A tyrosine stood partway along a helix of the target, among valines, a proline and a serine, with a loop lying nearby. This was the site approached by a nanobody on a ZAD domain-containing protein from Cellia, of which the sequence shown may be a single domain. The structures and binding effects described here came from computation, not from experiment.

Target sequence: MSTAAMDVEARNAGRDTRCRLCLKKIEIAQTAGIDLLENQDINRLLLDVYRVEVLQTDEGPTMICVPCYSLLVHYYKLRIRCLSLRKNFRLNQSVLLAQINAFRGKN

Starting nanobody, numbered sequentially rather than by an antibody scheme: QVQLQESGGGLVQAGSSLRLACAATGSTVEDLTMGWYRQAPGKQRGMVAIILPLNLKLYADSVKGRFTISRDNAKNTVYLQMNSLKPEDTATYYCHALMVRVSGGRSAEYDYWGQGTQVTVSS

The nanobody's CDR2 lay against that tyrosine, target Tyr69, and its neighbors, while CDR3 ran along the helix from target Val66 to Tyr75. Each mutant was built on the working design, the best so far, and compared with it. All mutations were in the binder.

For Thr33→Gln/Pro53→Ser, the model predicted essentially unaltered binding, and the starting nanobody remained the working design. In CDR1, glutamine preserved the threonine's contact with target Val66 and its hydrogen bond to Ser70. In CDR2, serine gave up the proline's packing against target Tyr69 but still hydrogen-bonded to it through the backbone, which requires no particular side chain.

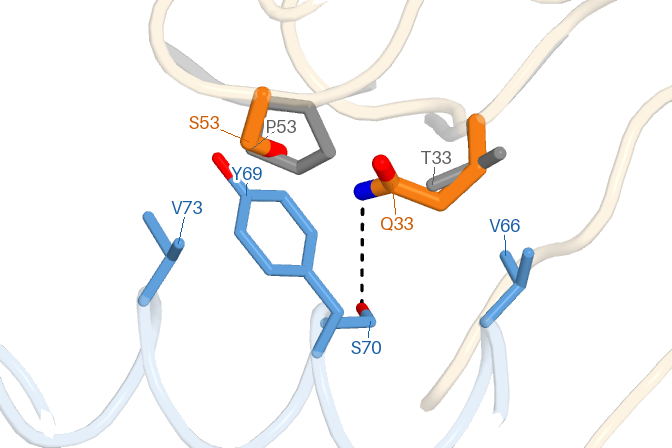
Thr33→Gln/Pro53→Ser beside target Val66, Tyr69, Ser70 and Val73, with old side chains gray, new ones orange and target residues blue. These views use one predicted model apiece and draw its polar contacts as dashes; some don't hold up in repeat predictions, and the text doesn't count them.

With Ile50→Tyr/Val100→His in place, the binder was predicted to underperform the working design. The CDR2 tyrosine settled against target Val66, which isoleucine had only grazed. In CDR3, however, histidine kept the valine's contact with target Leu71 but not with Ser70, and binder Ser107 also left Leu71. The larger rings may have disturbed the fit along the helix.

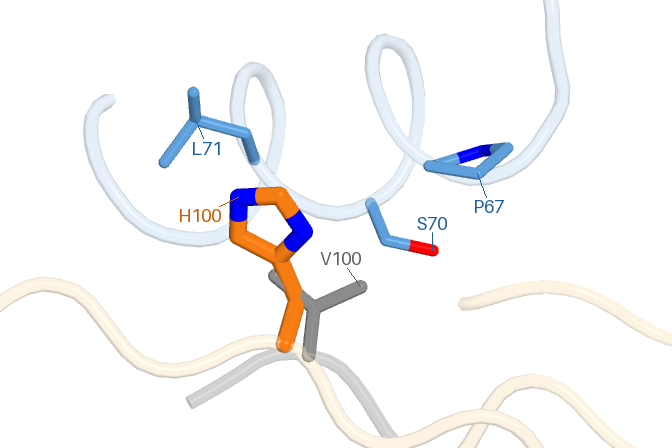
Val100→His with target Pro67, Ser70 and Leu71.

Leu52→Asp/Leu54→Ser brought a predicted loss of affinity. These CDR2 leucines had covered target Val66, Tyr69 and Val73. The mutant adopted a different pose, in which aspartate formed a salt bridge and serine a hydrogen bond with target Lys77. Polar bonds to a lysine apparently made a poor exchange for burying nonpolar surface.

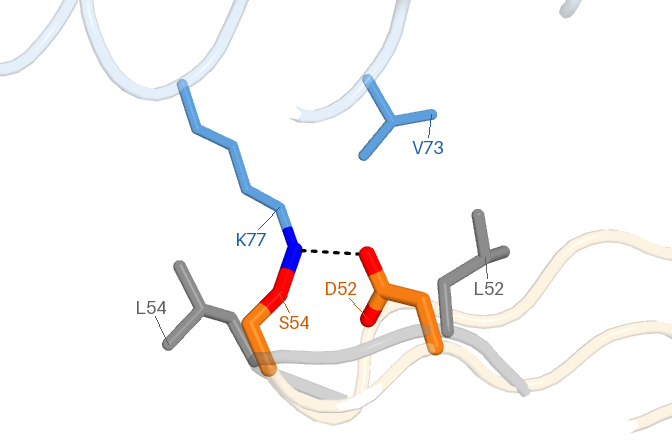
Leu52→Asp/Leu54→Ser with target Val73 and Lys77, the old binder superimposed on the new pose.

The model suggested that Ser107→Pro/Asp111→Tyr left affinity higher than before, and this CDR3 mutant became the working design. Proline rested on target Leu71, as serine had, and tyrosine brushed target Pro67, where aspartate had made no lasting contact. A stiffer loop or the removal of a charge could have helped, but the contacts changed too little to say.

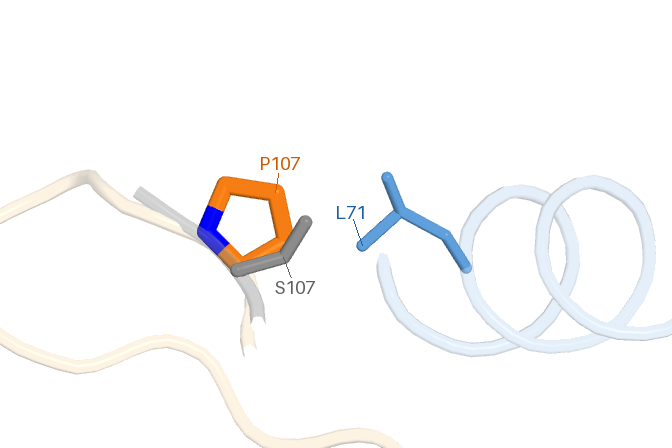
Ser107→Pro with target Leu71.

The binder with Leu98→Tyr/Tyr111→Ile was computed to be comparable to the working design and was not kept. The new CDR3 tyrosine retained the leucine's hold on target Val66 and Pro67 and extended to Ser70, while Ile111 made no steady contact. Binder Thr33 lost target Val66 and Ser70, and binder Pro107 lost Leu71, so gains and losses may have canceled.

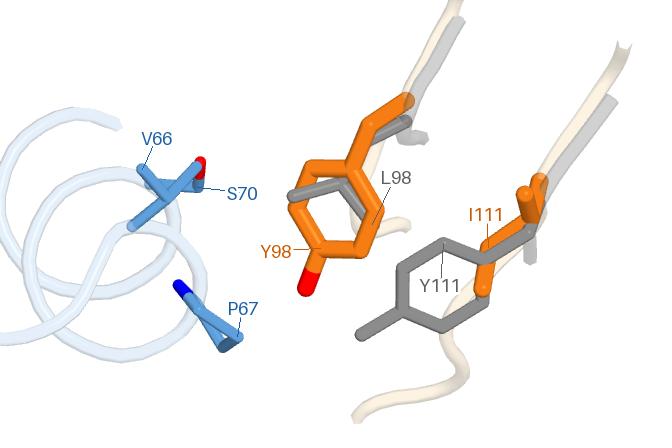
Leu98→Tyr/Tyr111→Ile with target Val66, Pro67 and Ser70.

For Leu54→Asp/Leu98→Val, the prediction was impaired binding. The pose changed, with aspartate hydrogen-bonding to target His74 where leucine had lain on Val73. The shorter valine still reached target Val66 but no longer Pro67. Once again, a polar residue at binder position 54 accompanied a move away from the original hydrophobic contact.

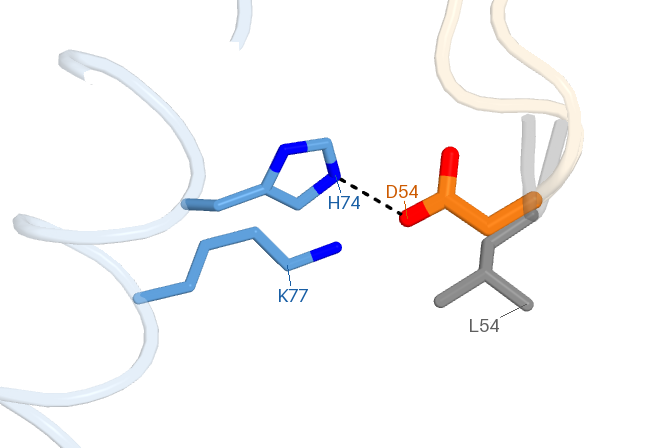
Leu54→Asp with target His74 and Lys77, the old binder superimposed on the new pose.

Carrying Leu52→Pro/Leu56→Pro, the binder was predicted to fall far short of the working design. The two leucines had both pressed on target Tyr69, with Leu52 also meeting Val66 and Leu56 meeting Ile34. The mutant could not be placed reliably on the target. Proline has less reach than leucine, and two more beside binder Pro53 probably distorted CDR2.

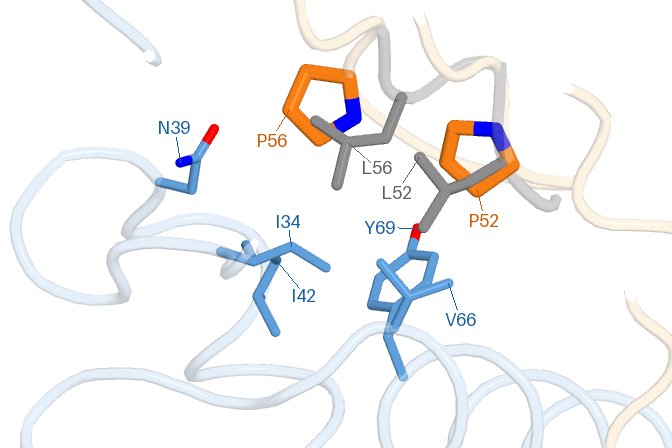
Leu52→Pro/Leu56→Pro superimposed on the earlier design's pose, with target Ile34, Asn39, Ile42, Val66 and Tyr69.

Leu54→Tyr/Val100→Leu gave a large loss in predicted affinity. Tyrosine spread from target Val73 onto Tyr76 and Lys77, and leucine kept the valine's contacts with target Ser70 and Leu71. Elsewhere, binder Asp31 lost a salt bridge to target Lys77, and binder Val102 left target Tyr75. The added bulk may have displaced neighboring interactions worth more than the new ones.

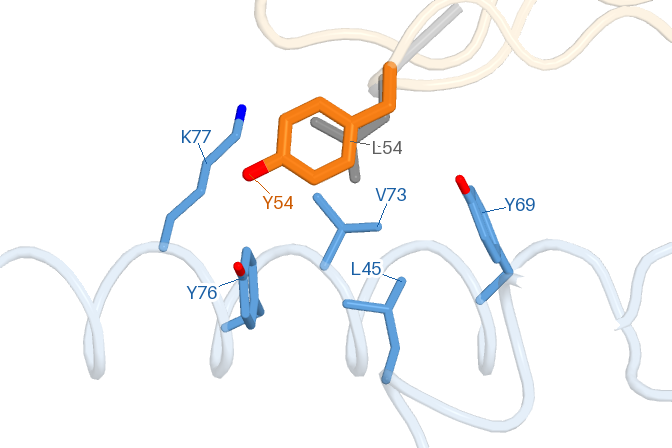
Leu54→Tyr with target Leu45, Tyr69, Val73, Tyr76 and Lys77.

Val100→Ala/Pro107→Ser left modeled affinity about where it was, and the working design stood. Alanine was enough to reach target Ser70 and Leu71, although the restored serine only skimmed Leu71. Binder Ile50, Leu58 and Arg101 gained contacts with target Val66, Ala32 and His74, respectively, perhaps compensating for the smaller side chains.

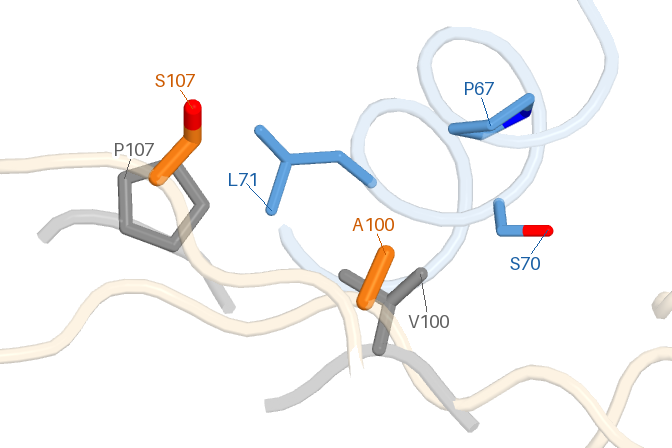
Val100→Ala/Pro107→Ser with target Pro67, Ser70 and Leu71.

The Leu54→Met/Leu98→Arg mutant was expected to bind more weakly than the working design. Methionine added target Leu45 and Tyr76 to the leucine's contact with Val73. Arginine abandoned target Val66 and Pro67 for a hydrogen bond to Thr31 in the target's loop, and binder Val102 lost target Tyr75. A charge seemed ill suited to the valine–proline patch, though its effect was not separated from the methionine's.

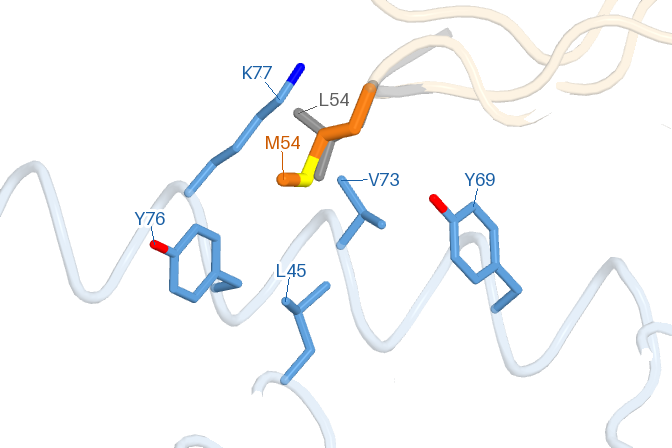
Leu54→Met with target Leu45, Tyr69, Val73, Tyr76 and Lys77.

For Leu32→Met/Glu109→Tyr, the model predicted improved binding, and the pair entered the working design. Neither residue at binder position 32, in CDR1, touched the target steadily. In CDR3, tyrosine took over the glutamate's contact with target Pro67. Aromatic rings stack well on proline, which offers a plausible explanation, but a contribution from the methionine could not be excluded.

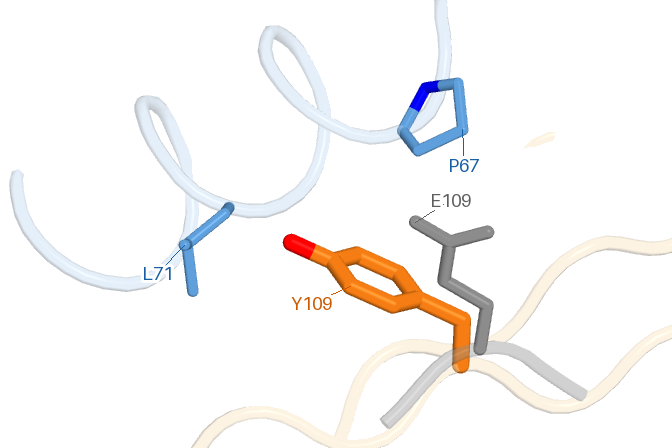
Glu109→Tyr with target Pro67 and Leu71.

With Thr33→Leu/Ile50→Tyr, the binder ranked below the working design in predicted affinity. Leucine lay against target Val66 and Ser70 without the threonine's hydrogen bond, and tyrosine again moved onto Val66. Binder Val100 lost target Leu71. Both mutants containing Tyr50 had fared worse and lost a CDR3 contact with Leu71, hinting that the ring was too large there.

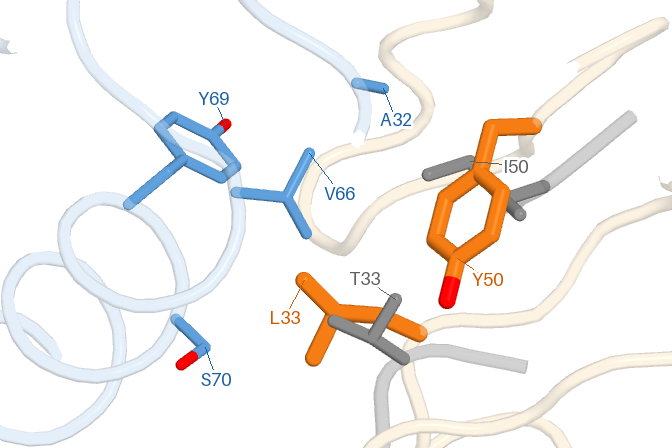
Thr33→Leu/Ile50→Tyr with target Ala32, Val66, Tyr69 and Ser70.

Leu98→Ile/Val102→Ile produced a drop in computed affinity. Ile102 met target His74 and Tyr75 just as valine had. Ile98, however, lost target Pro67 and scarcely reached Val66, while binder Met47 in the framework left target Ala32. Like valine at position 98, isoleucine branches close to the backbone, a shape that seemed unable to span both target residues.

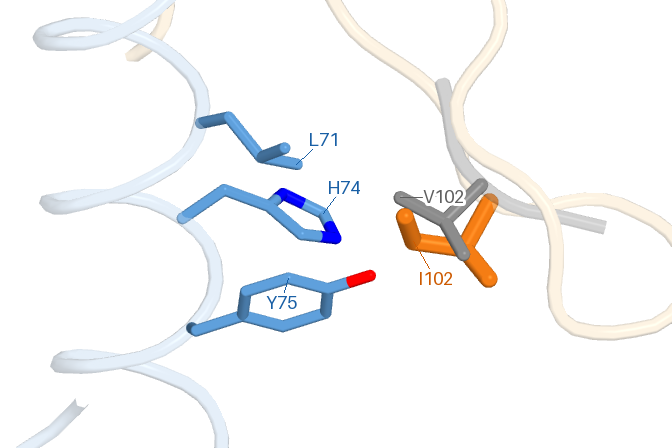
Val102→Ile with target Leu71, His74 and Tyr75.

The model indicated that Leu54→Gly/Val100→Gly left affinity far lower than before. Leucine had covered target Val73, and valine had by this stage been touching target Ser70, Leu71 and His74. No dependable pose emerged without them. Glycine probably both removed packing surface and loosened CDR2 and CDR3.

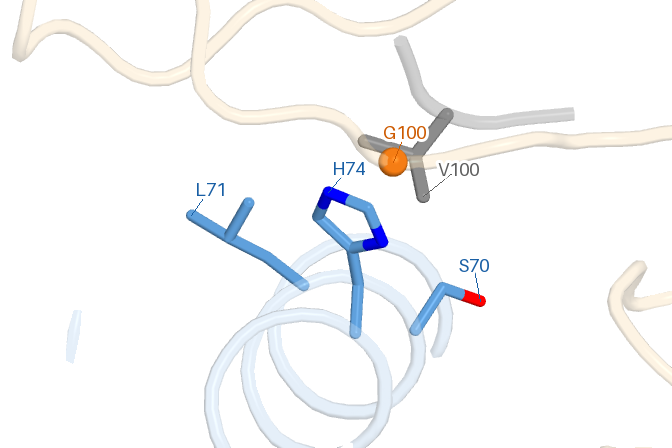
Val100→Gly with target Ser70, Leu71 and His74.

The binder with Leu52→Tyr/Val100→Phe was a weaker predicted partner than the working design. Tyrosine kept target Val66 and Tyr69, added Ile34 and hydrogen-bonded to the backbone of Ala32, while phenylalanine retained the valine's partners. Yet the pose shifted. Despite some gains elsewhere, binder Thr33, Met47 and Val102 lost interactions with target Ser70, Ala32 and Tyr75, respectively, suggesting that the rings fitted only by moving the nanobody.

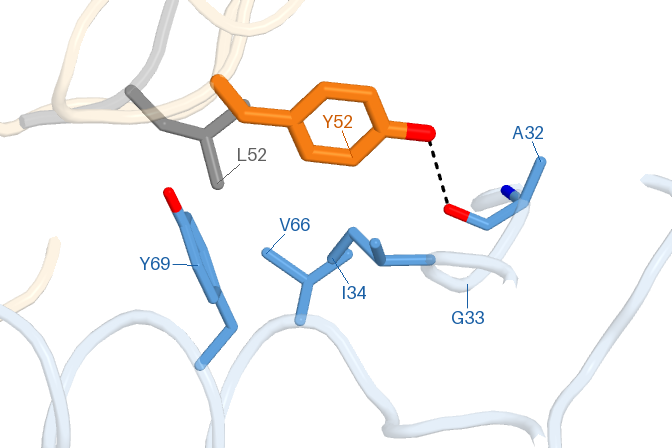
Leu52→Tyr with target Ala32, Gly33, Ile34, Val66 and Tyr69.

For Asp31→Glu/Leu58→Ser, the calculation pointed to impaired binding. Glutamate carried the same charge as the CDR1 aspartate but did not keep its salt bridge to target Lys77, so length evidently mattered too. In CDR2, leucine had lightly touched target Ala32, Gly33 and Ile34, whereas serine only brushed Ala32. Either loss could have been responsible.

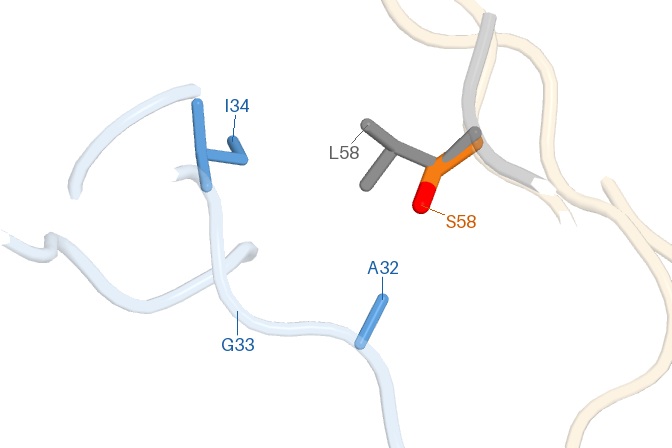
Leu58→Ser with target Ala32, Gly33 and Ile34.

With Thr33→Ala/Met34→Val in CDR1, the binder was predicted to outperform the working design and replaced it. Alanine gave up the hydrogen bond to target Ser70 and only grazed that residue and Val66. Binder position 34 made no steady contact before or after, while binder Leu52 gained target Ile34. The contacts did not readily explain the gain, but the hydrogen bond appeared dispensable.

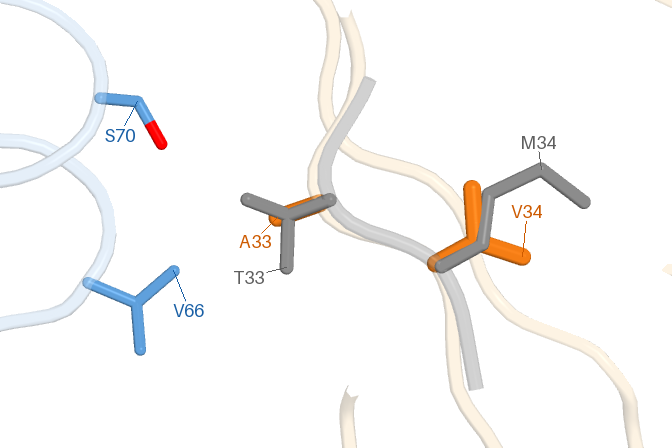
Thr33→Ala/Met34→Val with target Val66 and Ser70.

This mutant was the best design overall, combining Leu32→Met/Thr33→Ala/Met34→Val/Ser107→Pro/Glu109→Tyr/Asp111→Tyr. Its predicted binding was far better than that of the starting nanobody, although the modeled interface carried only moderate confidence.

Final sequence: QVQLQESGGGLVQAGSSLRLACAATGSTVEDMAVGWYRQAPGKQRGMVAIILPLNLKLYADSVKGRFTISRDNAKNTVYLQMNSLKPEDTATYYCHALMVRVSGGRPAYYYYWGQGTQVTVSS

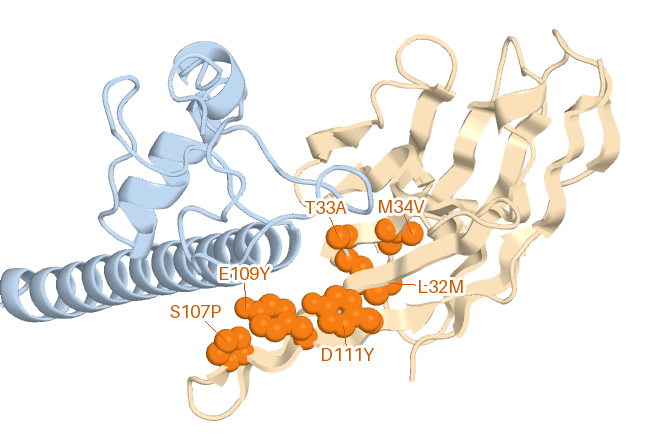
The whole final complex, with the target pale blue, the binder pale orange and side chains that differ from the start as orange spheres.

The predictions favored a largely hydrophobic binder surface with closely matched side-chain sizes, although paired mutations left individual contributions uncertain. In CDR2, leucines at 52, 54 and 56 covered target Ile34, Val66, Tyr69, Val73 and Tyr76, and the backbone at 53 hydrogen-bonded to Tyr69. In CDR3, the preference was for leucine, or possibly tyrosine, at 98 across target Val66 and Pro67, valine or alanine at 100 against Ser70 and Leu71, and valine at 102 against His74 and Tyr75. The best design also placed Pro107 on target Leu71 and Tyr109 on target Pro67. At the margins, binder Asp31 paired with target Lys77, and framework Gln44 and Met47 hydrogen-bonded to target Gln30.

The predictions disfavored mutants with polar or charged replacements for the CDR2 leucines, proline at 52 and 56, glycine at 54 and 100, extra bulk at 50, 52, 54 or 100, and valine, isoleucine or arginine at 98. New contacts tended not to pay when they came at the cost of the existing fit along the helix.